# Designing a minibinder against a Bro-N domain-containing protein

Target, Bro-N domain-containing protein: MDKALVVFQDKKIRRLWHDNRWFYSVVDIVAILIEQEDFQTARKYWNKLSQRIREEGSEVVTNCHRLRLSVPDGKMRETDCADARSIFRIIQSIPSKKAEVV

Starting binder: GEEEREELVEELREEAAEMIEEALEEEVEIGEKAFLLMVAIAKDQVIGEGDYTEEQKEFLEEYMDEYIKELYEEWKASQ

Predicted starting complex, target first:
Amino acid sequence: MDKALVVFQDKKIRRLWHDNRWFYSVVDIVAILIEQEDFQTARKYWNKLSQRIREEGSEVVTNCHRLRLSVPDGKMRETDCADARSIFRIIQSIPSKKAEVV
Amino acid sequence: GEEEREELVEELREEAAEMIEEALEEEVEIGEKAFLLMVAIAKDQVIGEGDYTEEQKEFLEEYMDEYIKELYEEWKASQ
Repeated sequence: MDKALVVFQDKKIRRLWHDNRWFYSVVDIVAILIEQEDFQTARKYWNKLSQRIREEGSEVVTNCHRLRLSVPDGKMRETDCADARSIFRIIQSIPSKKAEVV
Repeated sequence: GEEEREELVEELREEAAEMIEEALEEEVEIGEKAFLLMVAIAKDQVIGEGDYTEEQKEFLEEYMDEYIKELYEEWKASQ
């Protein structure tokens, strides 16, 4: 039983219970949306996206927390995390392939 | 029983839908994958905030696929 992960379409999203709510790894969310298995590519995408979000005047990036999450080798590393409300804002900031195809 | 389980599912669905509707921006188009991901996160958060037993949480996670699909179809119809 592992309470540190959410599974979405066979992808894993790291989470941490903090301040009475779940916080989710932003890079894990981004990786799913841009369909990239390479963690470094997803991190680079997030870095560029976060810059654009700040330039648009949104505070969603400022409200992200750097929290320590487990990695596969058992260590803990600081990762940008956001609560559900902030995650929804970030999701809406990423271009959707479905919307373009229709 | 099963009646209590159905009430739990209805509560979760209503709260998750409300959370998503509050977050959706009127003029932003989002795709199917993005919406389904929002539903999964909303479900996860509502289950975490609720006063559910561990058995109730396991049940809710197991039976939400039908309701996620229903939420998606409702959202799609409202576009």

All structures and outcomes here were computed, not measured, with the effect of each substitution inferred from a prediction of the complex.

## Design 1: E32K

With E32K, the binder was expected to be about as strong as the starting design, which remained the incumbent. Neither glutamate nor lysine at this second-helix position made steady contact with the target, which probably explains why reversing the charge mattered little.

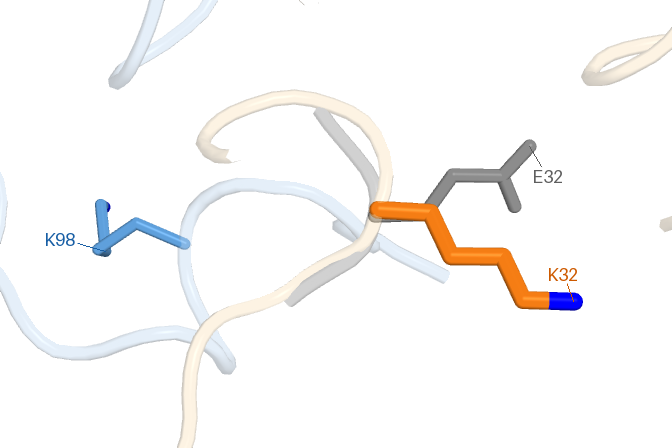
E32K near target Lys98, with the old side chain in gray, the new one in orange and target residues in blue. The close-ups each come from a single predicted structure, whose polar contacts are dashed; the text counts only contacts that most of the models share.

## Design 2: I30H and E54Y

Combining I30H with E54Y gave what was expected to be a weaker binder. Binder Ile30, in the loop between the first two helices, had rested against target Gln92, which the more polar histidine only grazed. Tyr54, in the third helix, gained contact with target Met1, but the backbone of binder Glu25 lost its hydrogen bond to Gln92. A loosened loop is a plausible cause, although the substitutions were not separated.

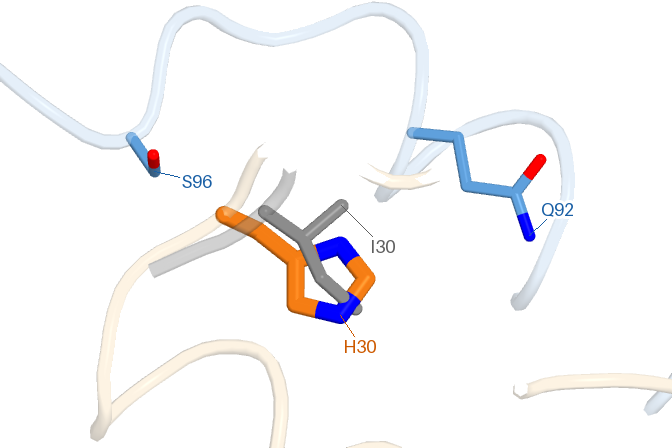
I30H beside target Gln92 and Ser96.

## Design 3: L36Y

L36Y left the expected binding strength essentially unchanged and was not kept. In the second helix, tyrosine lay against target Phe8 as leucine had. Binder Leu37 and Asp44 gained contacts with target Val7 and Leu5 while losses occurred at Phe8 and Val6, suggesting that the ring redistributed the packing without improving it.

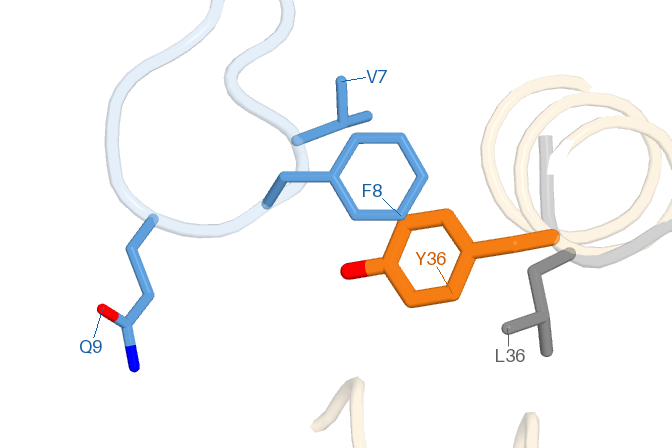
L36Y with target Val7, Phe8 and Gln9.

## Design 4: E25A and A42F

The design carrying E25A and A42F was expected to be a weaker binder than the incumbent. Alanine in the loop gave up both Glu25's salt bridge to target Arg89 and its backbone hydrogen bond to target Gln92. In the second helix, Phe42 only brushed target Phe88, as Ala42 had, so its bulk added little contact. Binder Gln45 also lost its hydrogen bond to the target's Trp22 backbone. Either substitution could have been responsible.

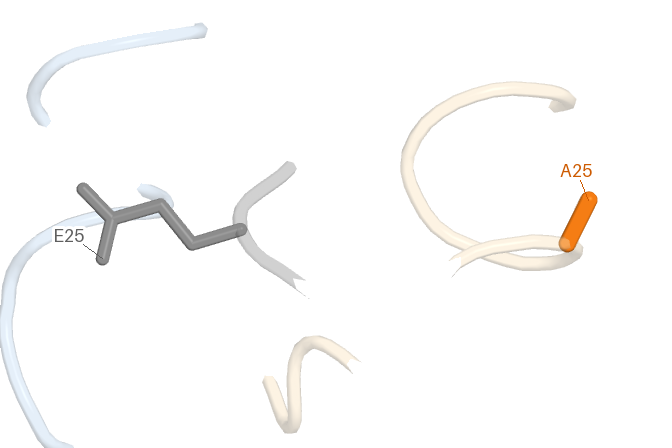
E25A, with the old binder laid onto the new pose and no target residue close enough to draw.

## Design 5: L36W and Q45M

A weaker binder was expected from L36W together with Q45M. Trp36 kept the contact with target Phe8. Further along the second helix, Gln45 had touched target Arg21 and Ala84 and hydrogen-bonded to the Trp22 backbone. Methionine, which has no side-chain amide, retained only Ala84. The lost polar contact may have mattered, but the bulky tryptophan could also have contributed.

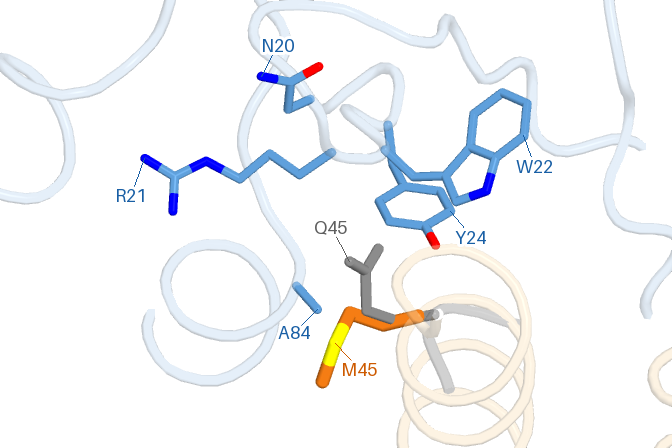
Q45M among target Arg21, Trp22, Tyr24 and Ala84.

## Design 6: L24E and K33E

L24E and K33E together were expected to make the binder weaker. Binder Lys33, early in the second helix, had formed a salt bridge with target Glu35, lain against Ile32 and Leu33, and hydrogen-bonded to the Ile32 backbone. Glutamate exchanged all this for contact with target Phe8 and placed a negative charge near Glu35, making repulsion a likely contributor. In the loop, Glu24 lost leucine's faint contact with target Gln92, and binder Ala23 and Glu25 lost their backbone hydrogen bonds to it.

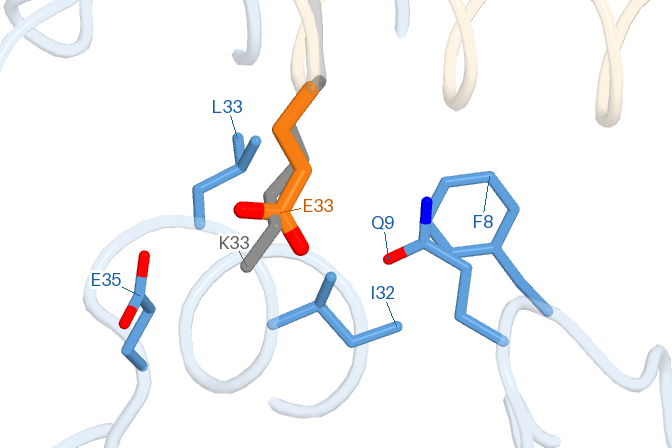
K33E with target Phe8, Ile32, Leu33 and Glu35.

## Design 7: E25M

After E25M, the binder was expected to be neither stronger nor weaker, so the incumbent stayed. Methionine lost the salt bridge to target Arg89 but kept the backbone hydrogen bond to Gln92 and added packing there. The charge thus seemed replaceable, and its loss alone probably did not explain design 4.

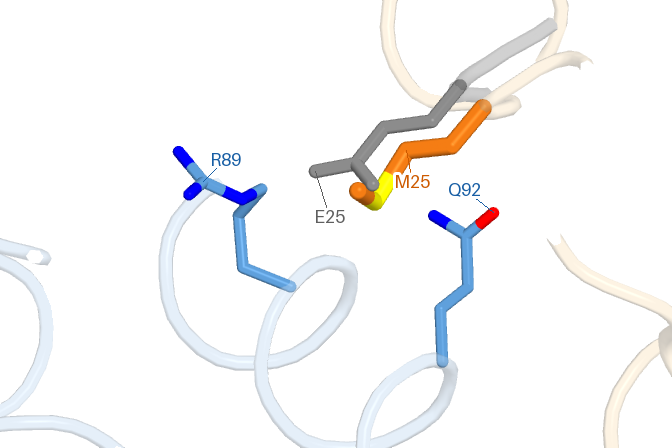
E25M beside target Arg89 and Gln92.

## Design 8: L37M

The L37M design was expected to bind about as well as the incumbent and did not replace it. Leu37, in the second helix, occupied a hydrophobic patch formed by target Phe8, Ile29, Leu33 and Ile91. The longer, more flexible methionine also reached target Ile13 and Ile32, but leucine apparently covered the patch well enough already.

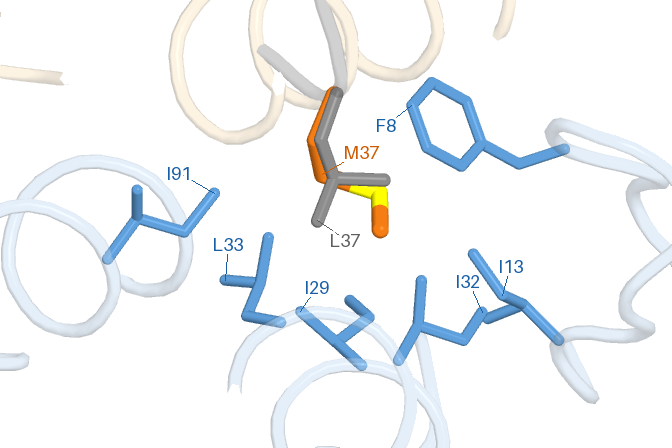
L37M among target Phe8, Ile13, Ile29, Ile32, Leu33 and Ile91.

## Design 9: A23T and L24D

With A23T and L24D, the design was expected to be a much weaker binder. At the end of the first helix, Thr23 kept alanine's contact with target Phe88 and its backbone hydrogen bond to Gln92, and also reached Arg85 and Arg89. Asp24 packed against Gln92, while binder Val28 left it. These contacts did not explain so large a decline. Both new side chains favor helices less than the old ones, so local strain is one possibility.

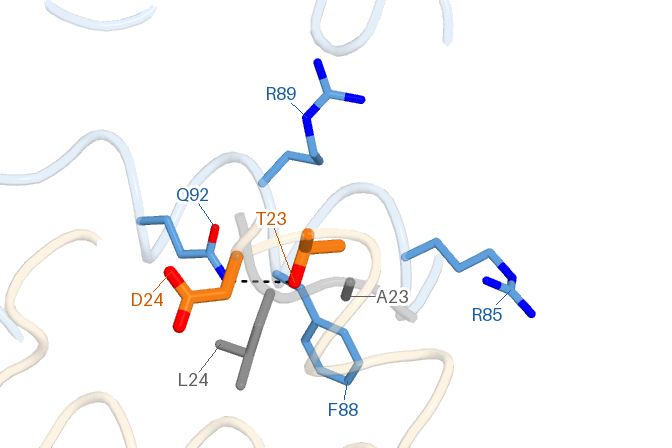
A23T and L24D with target Arg85, Phe88, Arg89 and Gln92.

## Design 10: V28P and G31A

Pairing V28P with G31A was expected to yield a weaker binder. Both positions lay in the loop before the second helix. Proline lost Val28's contact with target Gln92, and Glu25's backbone hydrogen bond to that residue disappeared too. Ala31, like glycine, only skimmed target Ser96. Proline restricts the backbone and may have reshaped the loop, though it was not tested alone.

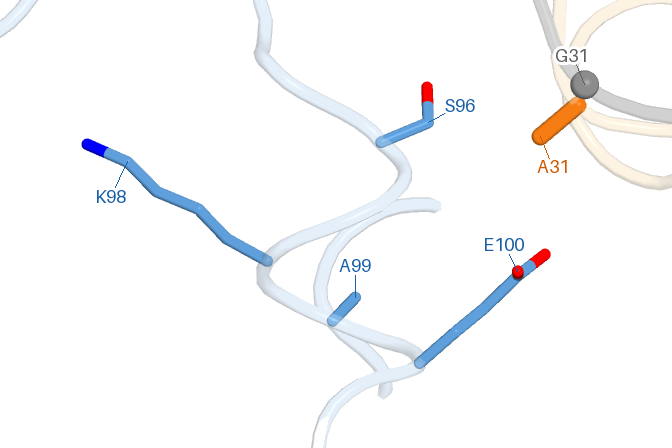
G31A near target Ser96, Lys98, Ala99 and Glu100.

## Design 11: L24F and I30N

The binder bearing L24F and I30N was expected to be weaker than the incumbent. Phe24 made no steady target contact. Asn30 traded isoleucine's packing against target Gln92 for a backbone hydrogen bond to Ser96. Binder Glu26 met Gln92, but Glu25 lost its hydrogen bond and Val28 its packing there. As in design 2, a polar residue at position 30 accompanied a disturbed loop.

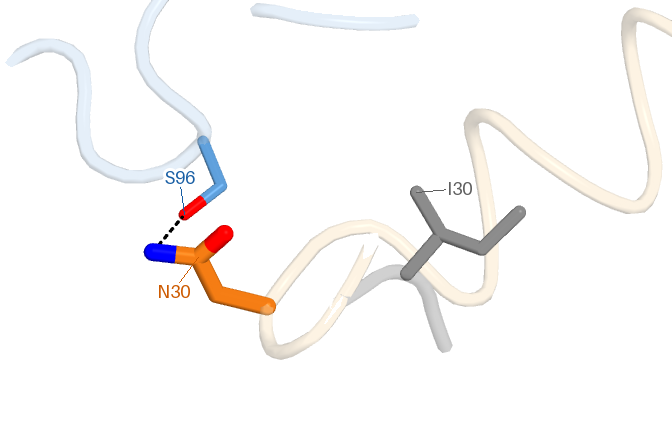
I30N beside target Ser96, with the old binder laid onto the new pose.

## Design 12: R13G and G31A

R13G with G31A was expected to produce a stronger binder, and this design became the incumbent. Position 13, in the first helix, had no steady target contact before or after. Ala31 now packed against target Ser96, which glycine had only grazed, and binder Met38 reached target Gln92. The gain came despite the loss of Gln45's hydrogen bond to target Trp22. The added methyl group may have helped seat the loop, but G31A had also appeared in design 10, and neither substitution can be credited alone.

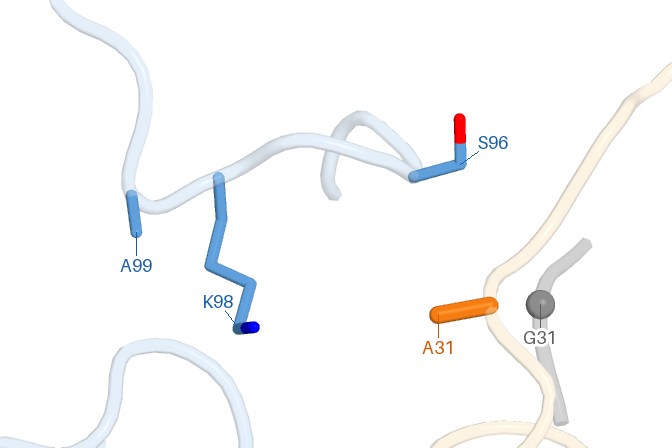
G31A near target Ser96, Lys98 and Ala99.

## Design 13: L24A and A31L

A much weaker binder was expected when L24A and A31L were added to the new incumbent. Leu24 had lightly touched target Gln92, and Ala31 had sat against Ser96. The new complex could not be modelled with confidence, leaving no reliable contacts to compare. Leucine may have been too large at position 31, or removing Leu24 may have destabilized the loop.

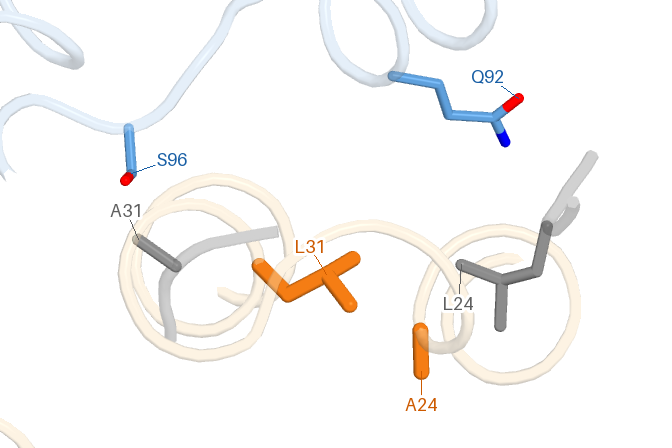
A31L and L24A with target Gln92 and Ser96.

## Design 14: E54W

E54W was expected to make a stronger binder and was carried forward as the incumbent. Neither glutamate nor tryptophan at this third-helix position contacted the target steadily. Elsewhere, binder Gln45 regained its hydrogen bond to the target's Trp22 backbone, and binder Glu49 packed against and hydrogen-bonded to target Trp17. The benefit therefore seemed indirect, perhaps arising from an adjustment of the binder's own packing.

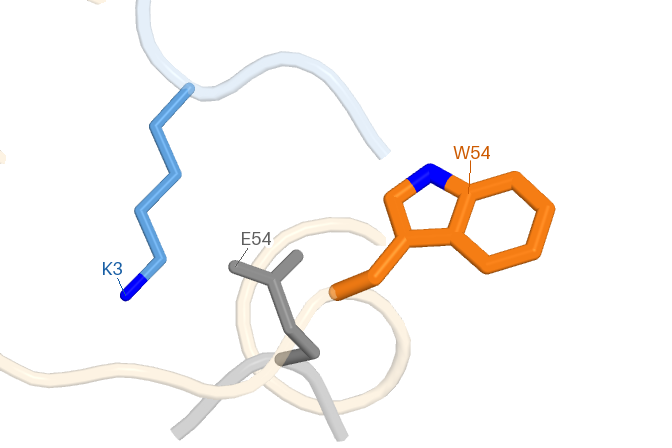
E54W near target Lys3.

## Design 15: A34S

Introducing A34S gave a design expected to be a far weaker binder. Ala34, in the second helix, had lightly touched target Leu33 and Ile91, and serine did the same while also brushing Ser96. Further away, binder Gln45 and Glu49 lost their hydrogen bonds to target Trp22 and Trp17. A hydroxyl is costly to bury without a partner, and it may have unsettled the helix against this hydrophobic surface.

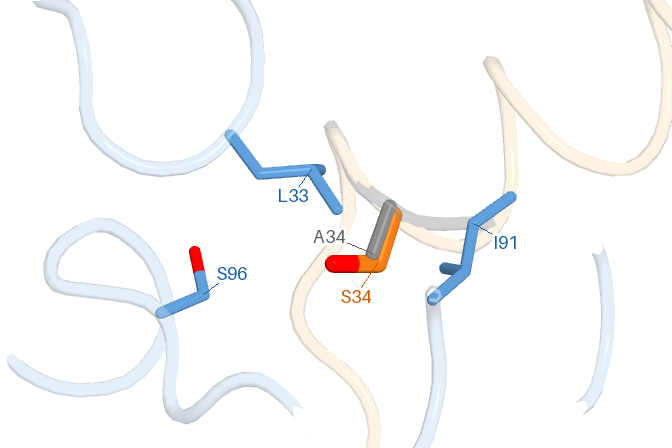
A34S with target Leu33, Ile91 and Ser96.

## Design 16: M38F

The M38F binder was expected to be much weaker than the incumbent. Met38, in the second helix, had nestled against target Phe88 and Ile91. With phenylalanine, the prediction found no reliable binding arrangement. A rigid ring probably could not fit where the flexible methionine had.

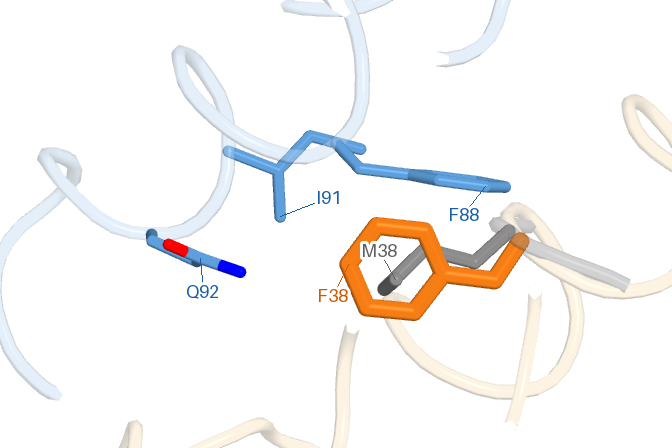
M38F with target Phe88, Ile91 and Gln92.

## Design 17: E6A

E6A made no appreciable difference to expected binding strength and was not retained. This first-helix position made no steady target contact with either side chain, consistent with the neutral result.

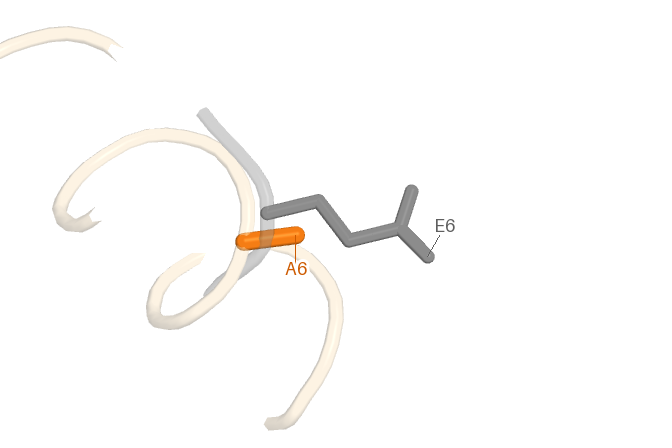
E6A, with no target residue close enough to draw.

## The final design

Design 14 was the best overall, carrying R13G, G31A and E54W. It had a confidently predicted interface and was expected to be a much stronger binder than the start.

Final binder: GEEEREELVEELGEEAAEMIEEALEEEVEIAEKAFLLMVAIAKDQVIGEGDYTWEQKEFLEEYMDEYIKELYEEWKASQ

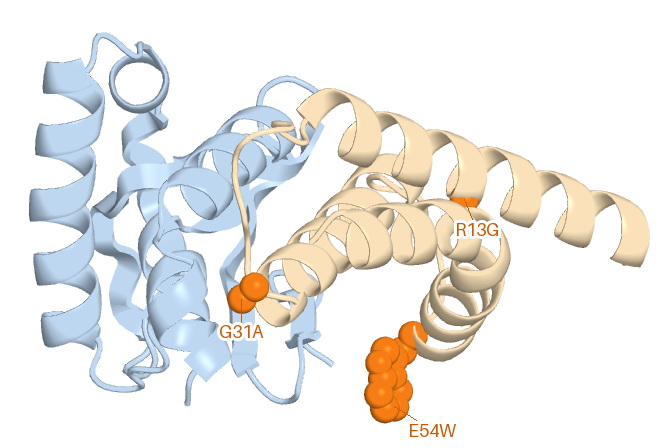
The final complex, with the target in pale blue, the binder in pale orange and the side chains that differ from the start as orange spheres.

## What the predictions favor

The predictions favored a hydrophobic face on the binder's second helix, with Leu36, Leu37, Met38, Ala40 and Ile41 covering target Phe8, Ile29, Leu33, Phe88 and Ile91. Binder Met19 and Ala23 added to the cover on Phe88. Position 36 tolerated tyrosine and position 37 methionine, but position 38 favored methionine over phenylalanine, and position 34 alanine over serine.

Polar contacts flanked this core in the final model. Binder Lys33 paired with target Glu35, and binder Asp44 with target Arg15 and Tyr24. Binder Gln45 and Glu49 hydrogen-bonded to target Trp22 and Trp17, apparently supported by tryptophan at binder position 54.

The predictions also favored a loop that held target Gln92 through the backbones of binder residues 23 and 25 and the nonpolar side chains of Val28 and Ile30, with a small residue at 31. An acid at 33, polar residues at 23 or 30, proline at 28 and leucine at 31 are best treated with caution, though each was tested only alongside another substitution.